Mutations in an antibody Fv modelled against cystatin-B

The starting design is an antibody Fv that sits on cystatin-B, a small cysteine protease inhibitor, through CDR-H3 and the light chain. All structures here are computed, and every binding outcome is a prediction from a modelled interface, not a measurement.

Target sequence: MPIVGGPGQAKEADASIQQICNKIKACAEKKAGVNFSLFKAISYKTQVVAGTNYFIKVHVGGDVYAHVRVLNLSSNGGELQLTSIKYPKILSDPIEYF

Starting design: VH: EVQLVESGGGLVQPGGSLRLSCAASGFTFSDDYMHWVRQAPGKGLEWVASIKLSDGSTSYADSVKGRFTISADTSKNTAYLQMNSLRAEDTAVYYCARGDPEFVISDNFKRFAYWGQGTLVTVSS VL: DIQMTQSPSSLSASVGDRVTITCRASQSIVAFLAWYQQKPGKAPKLLIYSAQVLQSGVPSRFSGSRSGTDFTLTISSLQPEDFATYYCQQSRNLPLTFGQGTKVEIK

In silico complex, binder last:
């Protein structure tokens, strides 16, 4: 049985979420003004809009994290757009809708 | 462009009261903060108070708790600092400040991207 | 409270010099550190936030770095308009606190 996560619950990142991060890494670096030597997805939440918003916690090295919001305009692999980044963050900062 | 304009400074006796205003324009975020930071003559910067515009929550430096009240009127994009029981050590230029409203890269909503020109408060008998 | 200790308190340098100002936090602030420039009679201006991110419109000769709780502002080639006092500020914990400032004088 497929498991449907409830709204607002954070899930551990998987390979598909890491692939999203890899695609928007350069944009995230440009927006943050920092080159990230590490960009590892840790956890995420989703929100249904005209497409899907992904809210992803990303480890960017040492004790520093970032939270990114990525819009997928289509659930069938539409265009990904980095719409927001919050940086710096710490591990204990929860993923929130923003 | 973001603009912050303070007003209300002046000369006041110890124990007196004064109300400062900070009129803001050009910002587009609903989740922003307004801050007051002061600088005594010839001295460094001291954070005084902050208000979150979306829910009205406030925070204060220990040196002013119980004497100063920060408030905001979001319909006028204006923050206020009501200063009561003023003391000589409250003499300073008072700046209002806020974060960067251009993009939601808000890692640090308590950094001060925009500042007003300041208003002088002198507490002296 | 988190104390921010700046050094030096003042320095004199010539146009073209490399200038380094340091700021030490009394406990970890991660990368929650900003640098400001203030000229006499003017409000402070944000230069660097998140320890190393340049604010929009700030010249690239300014840079910031972090090593643990030690933070550095560097001006790679000092210009006449860089004569000012510089402050660091932590935003990790309330109360928000500033360093005592570093006055940079042009010889």
């Amino acid at each position: 049985m497929p498991i449907v996560g409830g709204p607002g619950q954070a899930k551990e990142a998987d390979a598909s979420i890491q692939q999203i991060c890899n695609k928007i890494k350069a944009c995230a670096e440009k927006k943050a003004g920092v080159n990230f030597s590490l960009f590892k997805a840790i956890s995420y939440k989703t929100q249904v809009v005209a497409g899907t918003n992904y809210f992803i916690k990303v480890h960017v090295g040492g004790d520093v994290y970032a939270h990114v919001r990525v819009l997928n305009l289509s659930s069938n692999g539409g265009e990904l757009q980095l719409t927001s980044i919050k940086y710096p963050k710490i591990l204990s900062d929860p993923i929130e809708y923003f | 462009e973001v603009q912050l304009v303070e007003s209300g400074g002046g000369l006041v006796q110890p124990g007196g009261s004064l109300r400062l205003s900070c009129a803001a324009s050009g910002f587009t975020f609903s989740d922003d903060y307004m801050h007051w930071v002061r600088q005594a003559p010839g001295k460094g910067l001291e954070w005084v108070a902050s208000i979150k515009l979306s829910d009205g929550s406030t925070s204060y430096a220990d040196s002013v708790k119980g004497r100063f009240t920060i408030s905001a009127d979001t319909s006028k994009n204006t923050a206020y600092l009501q200063m009561n029981s003023l003391r000589a050590e409250d003499t300073a230029v008072y700046y209002c400040a806020r974060g960067d409203p251009e993009f939601v890269i808000s890692d640090n909503f308590k950094r001060f991207a925009y500042w007003g020109q300041g208003t002088l408060v002198t507490v002296s008998s | 409270d988190i104390q921010m200790t700046q050094s030096p308190s003042s320095l004199s340098a010539s146009v073209g010099d490399r200038v380094t100002i340091t700021c030490r936090a009394s406990q970890s602030i991660v990368a929650f550190l900003a640098w400001y420039q203030q000229k006499p009679g003017k409000a402070p201006k944000l230069l660097i936030y998140s320890a190393q991110v340049l604010q929009s419109g700030v010249p690239s000769r300014f840079s910031g770095s972090r090593s643990g709780t030690d933070f550095t502002l560097t001006i790679s080639s000092l210009q006449p308009e860089d004569f000012a006092t510089y402050y660091c500020q932590q935003s990790r914990n309330l109360p928000l606190t500033f360093g005592q400032g570093t006055k940079v004088e042009i010889k």

Numbering is sequential along each chain. Binder residues are marked VH or VL, and unmarked residues belong to the target.

In CDR-H3, VH Val104 makes backbone hydrogen bonds with Ser84 and Ile85 on a target strand, VH Ile105 rests against Lys31 of a helix, and VH Asp107 lies against Lys86. VL Ala31, VL Phe32 and VL Ser50 gather around Pro88, in the loop after that strand. VL Val30 contacts Asp63 and Ile90, VL Gln52 contacts Val34, and the framework residue VL Arg66 forms a salt bridge with Asp63. Each candidate is built from the best design so far and compared with it.

1. With VH F103V and VL V30L, the candidate is predicted to bind far worse. VH Phe103 only grazes Ser84 and Ile85 in the starting design, while VL Val30, in CDR-L1, sits against Asp63 and Ile90. The variant cannot be placed reliably, so the lost ring and the longer aliphatic side chain cannot be judged separately.

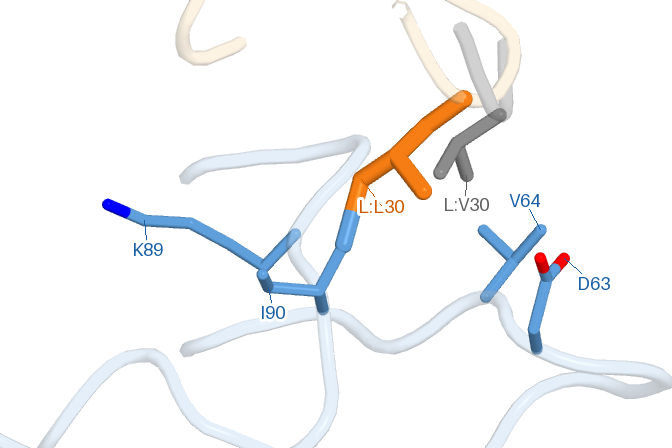
VL V30L near target Asp63, Val64 and Ile90, with the old side chain in gray, the new one in orange and target residues in blue. Only one of the repeated predictions is pictured each time, with dashes for its possible hydrogen bonds; the description keeps to bonds found in a majority of the models.

2. VL V30P alone is expected to hurt badly. The contacts of VL Val30 with Asp63 and Ile90 give way to an uncertain binding mode. Proline restricts the backbone and removes its amide hydrogen, which may distort CDR-L1 where it meets the target.

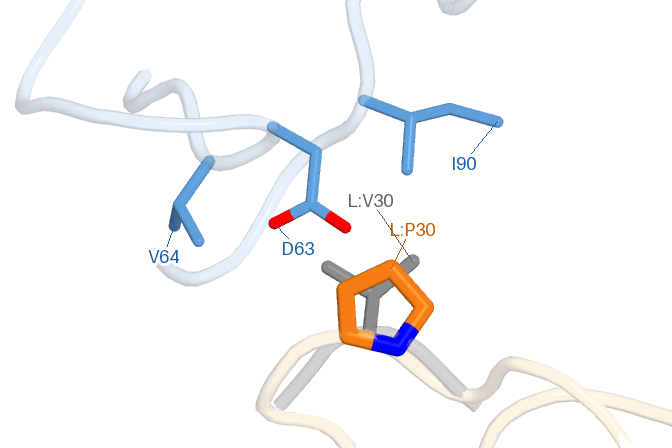
VL V30P, laid onto the earlier pose, beside target Asp63, Val64 and Ile90.

3. The pairing of VH F103G and VL R92P underperforms in silico. The original contacts are light: VH Phe103 brushes Ser84 and Ile85, and VL Arg92 brushes Ile90. No dependable pose emerges. Glycine loosens a backbone and proline constrains it, so a change in the shape of CDR-H3 or CDR-L3 is a possible cause.

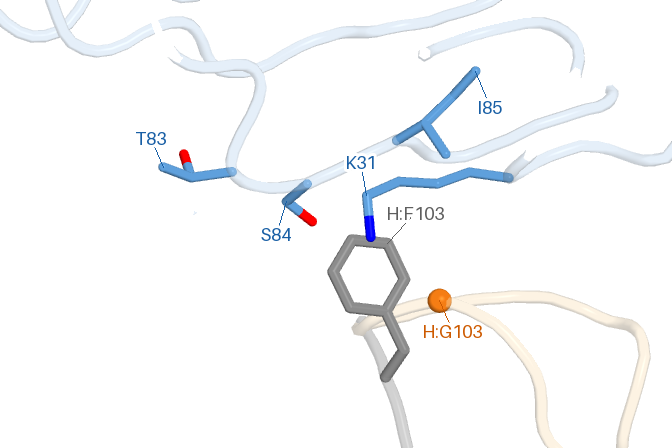
VH F103G near target Lys31, Thr83, Ser84 and Ile85.

4. VH S106Y with VL A31W is predicted to bind much worse. VH Ser106 lies at the edge of Ile85 and Lys86, and VL Ala31 fits against Pro88. Both small residues become large aromatics, and the model finds no convincing placement. Crowding at either site could account for this.

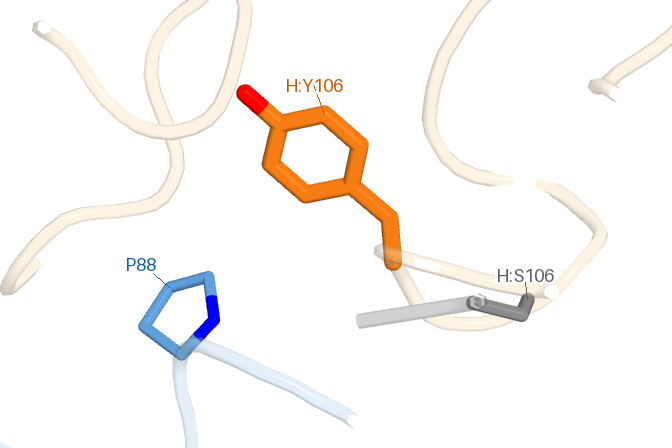
VH S106Y, laid onto the earlier pose, near target Pro88.

5. Combining VH D107L and VL F32Y scores far below the starting design in the model. The first mutation removes a negative charge beside Lys86, and the second adds a hydroxyl to a ring resting on Pro88. Either could be unfavorable, but the variant's pose is too uncertain to show which.

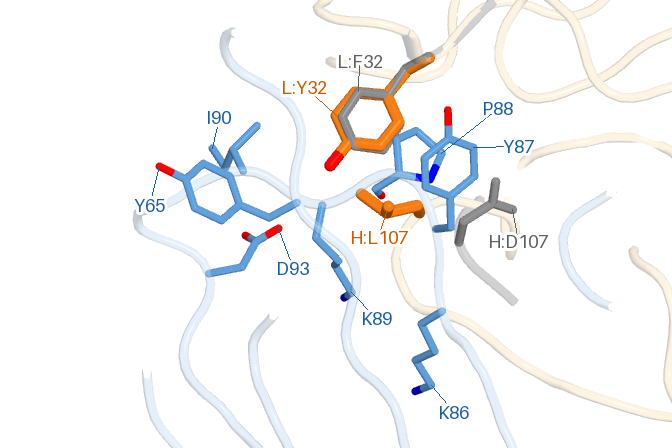
VL F32Y and VH D107L, laid onto the earlier pose, with target Lys86, Tyr87, Pro88 and Ile90.

6. With VH V104I and VH I105K, the candidate is predicted to bind better and becomes the best design so far. The backbone hydrogen bonds of VH Val104 to Ser84 and Ile85 are replaced by a glancing contact between VH Ile104 and Ile85. VH position 105 leaves Lys31, and its new lysine just reaches Lys86. Elsewhere, VL Val53 gains contact with Tyr87. The weaker contacts at the mutated sites do not explain the improvement.

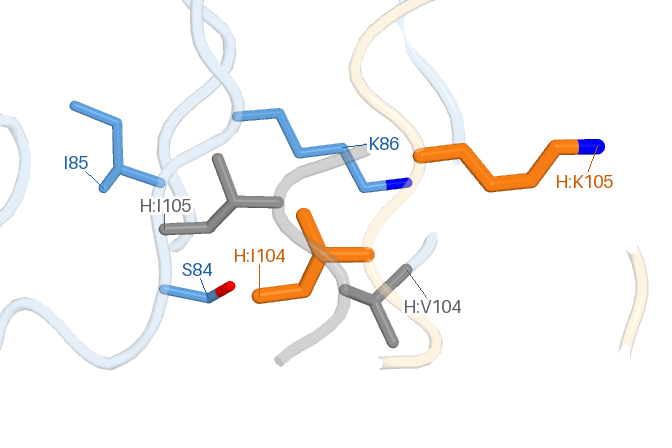
VH V104I and VH I105K near target Ser84, Ile85 and Lys86, with the old binder laid onto the new pose.

7. VH S106I together with VL A31R is expected to hurt substantially. VH Ser106 now skirts Tyr87, Pro88 and Lys89, while VL Ala31 still rests on Pro88. The variant has no trustworthy pose. As in candidate 4, both positions grow at once, suggesting that at least one has little spare room.

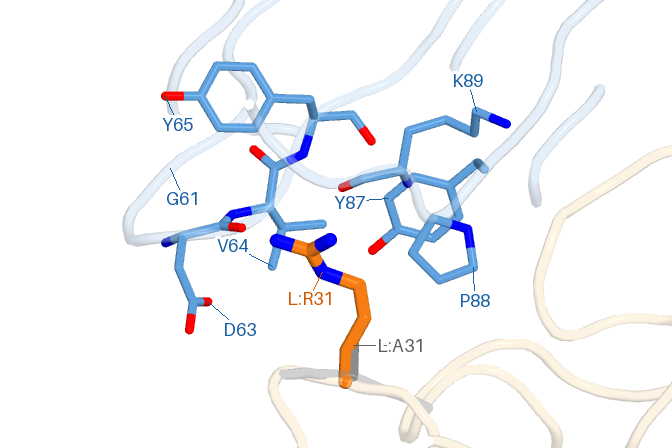
VL A31R, laid onto the earlier pose, among target Asp63, Val64, Pro88 and Lys89.

8. VH I104S and VL N93P leave predicted binding about the same and are not kept. VH Ser104 gives up the marginal contact with Ile85, and VL position 93 has no lasting target contact before or after. VL Val30 gains Val64, VL Val53 moves from Tyr87 to Gly33, and VL Arg92 forms a salt bridge with target Asp93. VL Gln52 loses a hydrogen bond to Tyr87. These gains and losses may offset one another.

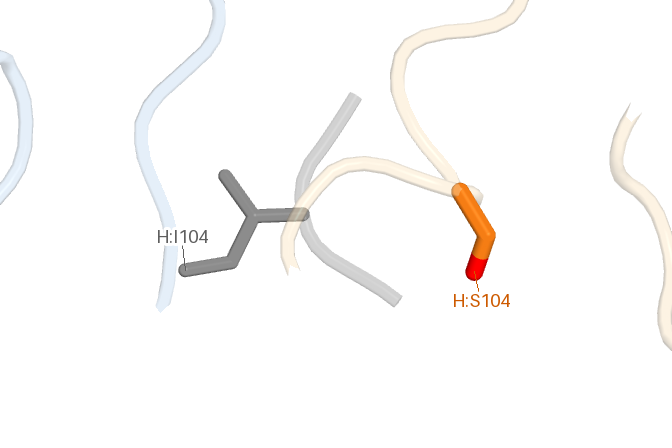
VH I104S, with the old binder laid onto the new pose and no target residue close enough to draw.

9. The CDR-L2 pair VL V53G and VL L54R outperforms the best design so far in silico, and both mutations are carried forward. VL Val53 lay against Tyr87, whereas the glycine lightly meets Ala32, Gly33 and Val34. VL Leu54 had no persistent contact, but VL Arg54 lies against Gly33 and makes backbone-to-backbone hydrogen bonds with Ala32 and Gly33. VL Tyr49 gains a hydrogen bond to the Ala32 backbone and VH Asp107 a salt bridge with Lys86, while VL Gln52 loses its bond to Tyr87. Removing the valine side chain may let CDR-L2 approach the end of the helix, though neither mutation is tested alone.

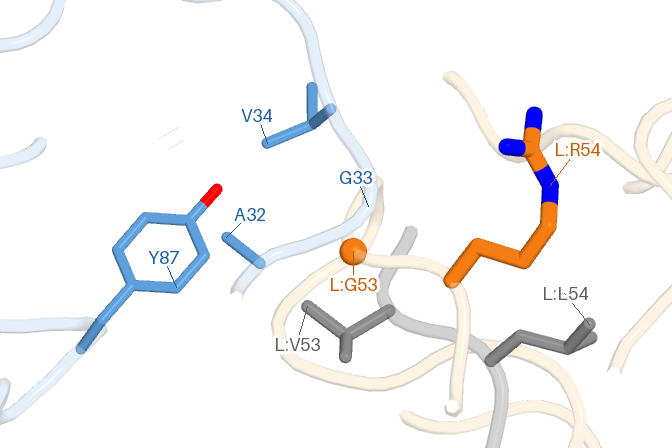
VL V53G and VL L54R beside target Ala32, Gly33, Val34 and Tyr87.

10. For VH F112R with VL Y49H, predicted binding is essentially unchanged, and the pair is set aside. VH position 112 makes no regular target contact in either form. VL Tyr49, a framework residue, hydrogen-bonds to the backbone of Lys31 and Ala32 and lies against Ala32 and Tyr87; the histidine keeps only the bond to Ala32. The pose shifts, with VH Phe109 gaining Lys31 and VH Phe103 losing the contacts it now has with Lys31, Leu82 and Thr83. The contacts do not explain why these losses cost so little.

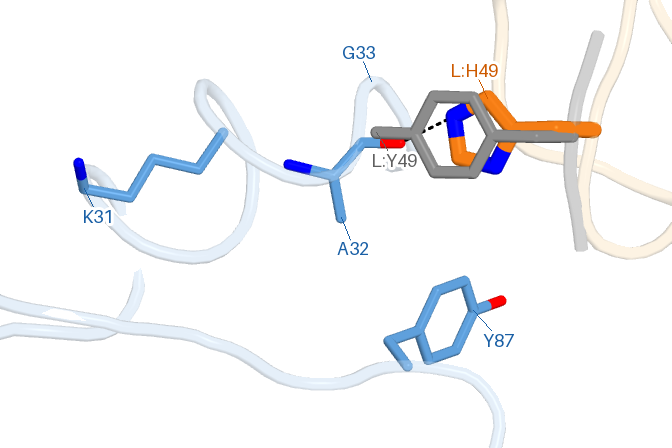
VL Y49H near target Lys31, Ala32, Gly33 and Tyr87.

11. A candidate carrying VL F32L and VL S50F is predicted to bind far worse. VL Phe32 covers Pro88 and Ile90, while VL Ser50 contacts Tyr87 and Pro88 and hydrogen-bonds to the Tyr87 backbone. The variant does not settle into a clear pose. Leucine lacks a flat face to set against proline, and phenylalanine puts bulk where a small polar residue sat, so either could disrupt the fit.

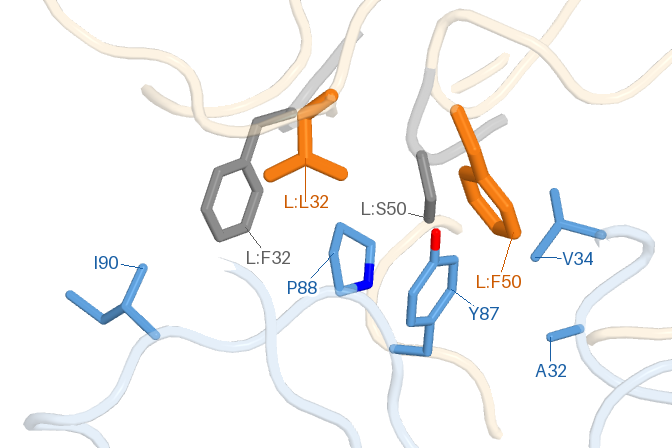
VL S50F and VL F32L around target Tyr87, Pro88 and Ile90.

12. VH F103I plus VH K105L underperforms by a wide margin in silico. VH Phe103 spans Lys31 and the strand from Leu82 to Ile85, but isoleucine holds none of these contacts. VH Lys105 pairs its backbone with Ile85 and Tyr87, whereas leucine only skims that stretch. VH Ile104 also loses Lys31 and Ile85, and the salt bridge from VH Asp107 to Lys86 disappears. CDR-H3 appears to loosen as a whole, perhaps because isoleucine cannot replace the ring's broad surface.

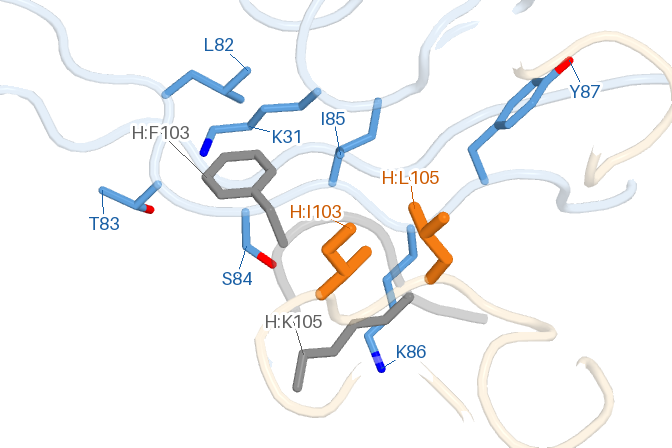
VH F103I and VH K105L along target Lys31 and Leu82 through Tyr87.

13. Introducing VH S106V and VH R111G is expected to hurt greatly. VH Ser106 loses its slight contact with Tyr87, and glycine cannot reproduce the hydrogen bond from VH Arg111 to the Tyr87 backbone. The pose shifts, and VH Phe103 leaves Lys31, Leu82 and Thr83. A new backbone hydrogen bond between VH Glu102 and Lys86 and a salt bridge between VH Lys105 and Asp93 do not compensate. Branching at VH position 106 or added flexibility at VH position 111 may reshape the loop.

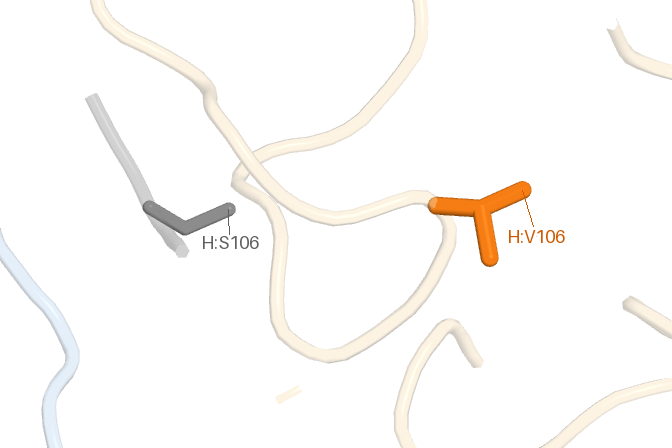
VH S106V, with the old binder laid onto the new pose and no target residue within drawing range.

14. VH K105R with VH R111M scores level with the best design so far in the model and is not retained. VH Arg105 only brushes Ile85, Lys86 and Tyr87, without the backbone pairing of the lysine. VH Met111 loses the hydrogen bond to the Tyr87 backbone, as does VL Ser50. These bonds therefore seem dispensable here, which suggests that losing the VH Arg111 bond does not by itself explain candidate 13.

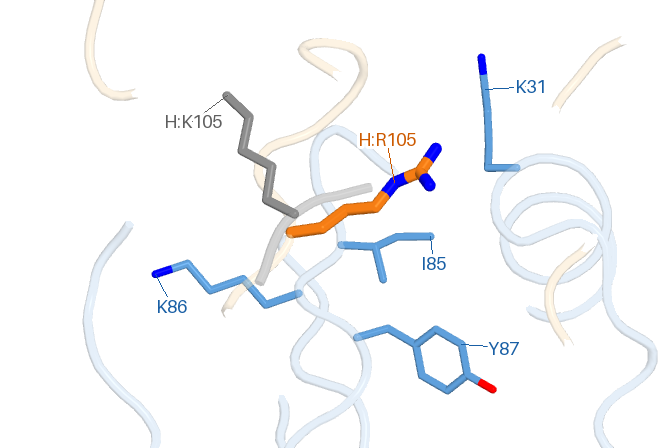
VH K105R near target Lys31, Ile85, Lys86 and Tyr87.

15. The single mutation VL S91F is predicted to bind better and is carried forward. VL Ser91, in CDR-L3, has no stable contact with the target, whereas the phenylalanine reaches Pro88. Aromatic rings pair well with the nonpolar ring of proline, and this added contact is the likely source of the gain.

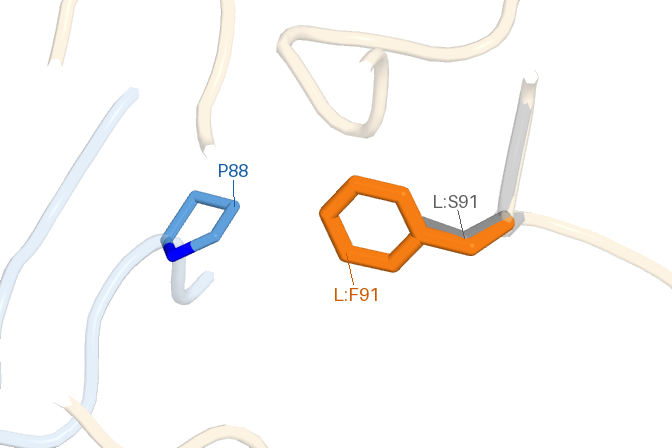
VL S91F beside target Pro88.

16. VH S106A combined with VL Y49H scores far above the best design so far in silico and replaces it. VH Ser106 has no consistent contact at this stage, and the alanine lightly touches Tyr87 and Pro88. VL His49 preserves the tyrosine's hydrogen bond to the Ala32 backbone and its contacts with Ala32 and Tyr87. Such small changes do not account for so large a gain. VL Y49H also appears in the neutral candidate 10, but with a different partner and background, so neither mutation can be given the credit.

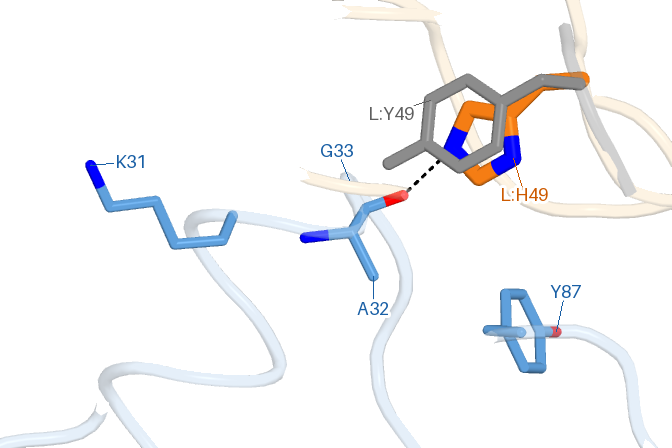
VL Y49H beside target Lys31, Ala32, Gly33 and Tyr87.

17. With VH F103S and VH R111Y, the candidate is predicted to bind worse. Serine exchanges the broad contact of VH Phe103 with Lys31 and Leu82 through Ile85 for a faint one with Lys86. VH Tyr111 lacks the arginine's bond to Tyr87. VH Lys105 gains contact with Lys86, but VH Ile104 loses Lys31, Ala32 and Ile85. As in candidate 12, the ring may be needed to hold the neighboring residues in place.

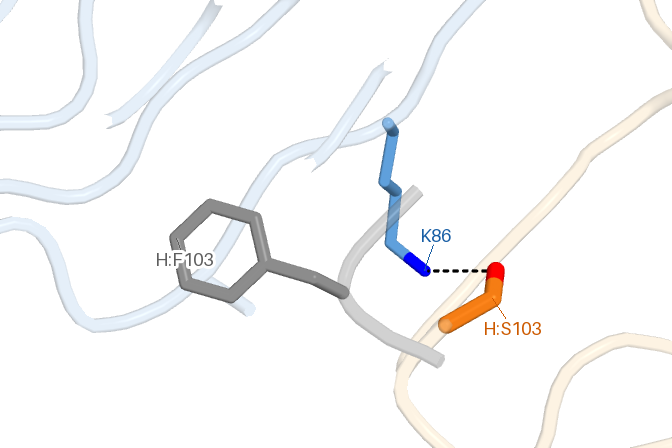
VH F103S near target Lys86, with the old binder laid onto the new pose.

18. VL G53D and VL F91P are together expected to hurt severely. Aspartate introduces a charge where VL Gly53 passes Ala32, Gly33 and Val34, and proline removes the VL Phe91 ring from Pro88 while constraining CDR-L3. The variant's placement is unresolved, so either mutation or both may be responsible.

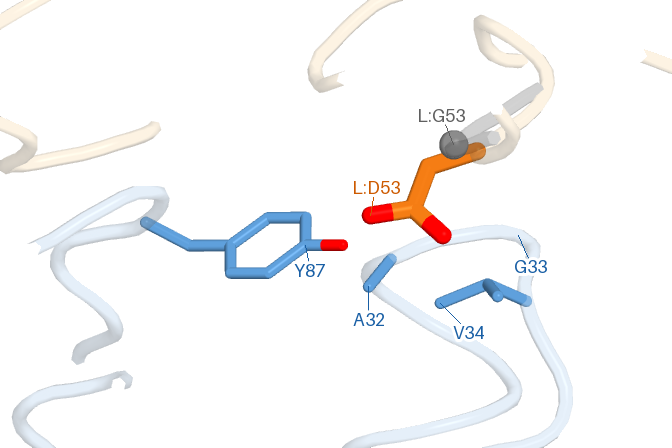
VL G53D, laid onto the earlier pose, near target Ala32, Gly33, Val34 and Tyr87.

The best design overall is candidate 16, which has a confidently modelled interface and is predicted to bind far better than the start. It carries V104I, I105K and S106A in VH, and Y49H, V53G, L54R and S91F in VL.

Final design: VH: EVQLVESGGGLVQPGGSLRLSCAASGFTFSDDYMHWVRQAPGKGLEWVASIKLSDGSTSYADSVKGRFTISADTSKNTAYLQMNSLRAEDTAVYYCARGDPEFIKADNFKRFAYWGQGTLVTVSS VL: DIQMTQSPSSLSASVGDRVTITCRASQSIVAFLAWYQQKPGKAPKLLIHSAQGRQSGVPSRFSGSRSGTDFTLTISSLQPEDFATYYCQQFRNLPLTFGQGTKVEIK

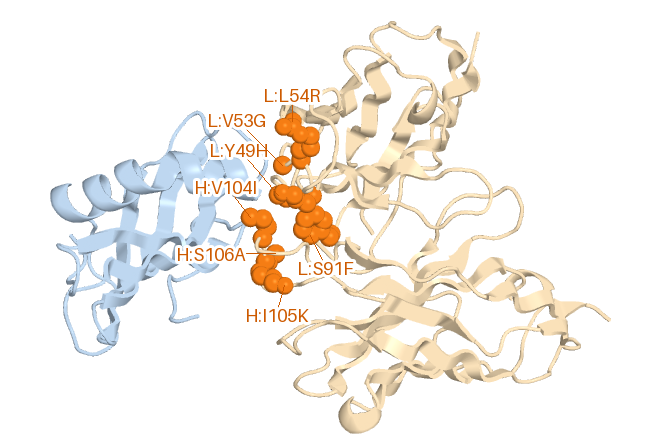
The final complex, with the target in pale blue, the binder in pale orange and side chains that differ from the start as orange spheres.

The predictions favor a binder that encloses target Pro88 with both aromatic and small residues. VL Phe32 and VL Phe91 supply the rings, the latter being the only improvement isolated by a single mutation, while VL Ala31 and VL Ser50 fit alongside. Nearby, VL Val30 covers Asp63 and Ile90, and VL Arg66 pairs with the charge of Asp63.

Along the target strand, the favored CDR-H3 has an aromatic VH Phe103 spanning Lys31 and Leu82 through Ile85, a nonpolar VH Ile104 beside it, and an acidic VH Asp107 forming salt bridges with Lys86 and Lys89. VH Lys105 and VH Arg111 add hydrogen bonds to the target backbone, although arginine and methionine are tolerated there as a pair. At the end of the helix, the models favor backbone hydrogen bonds to Ala32 and Gly33 from VL His49 and VL Arg54, with glycine at VL position 53.

The predictions argue most directly against proline at VL position 30. They also disfavor replacing VH Phe103, enlarging VL Ala31 or VL Ser50, altering VL Phe32, placing bulky or branched residues at VH position 106, and introducing aspartate at VL position 53 or proline at VL position 91, though each of these was tested only alongside another mutation.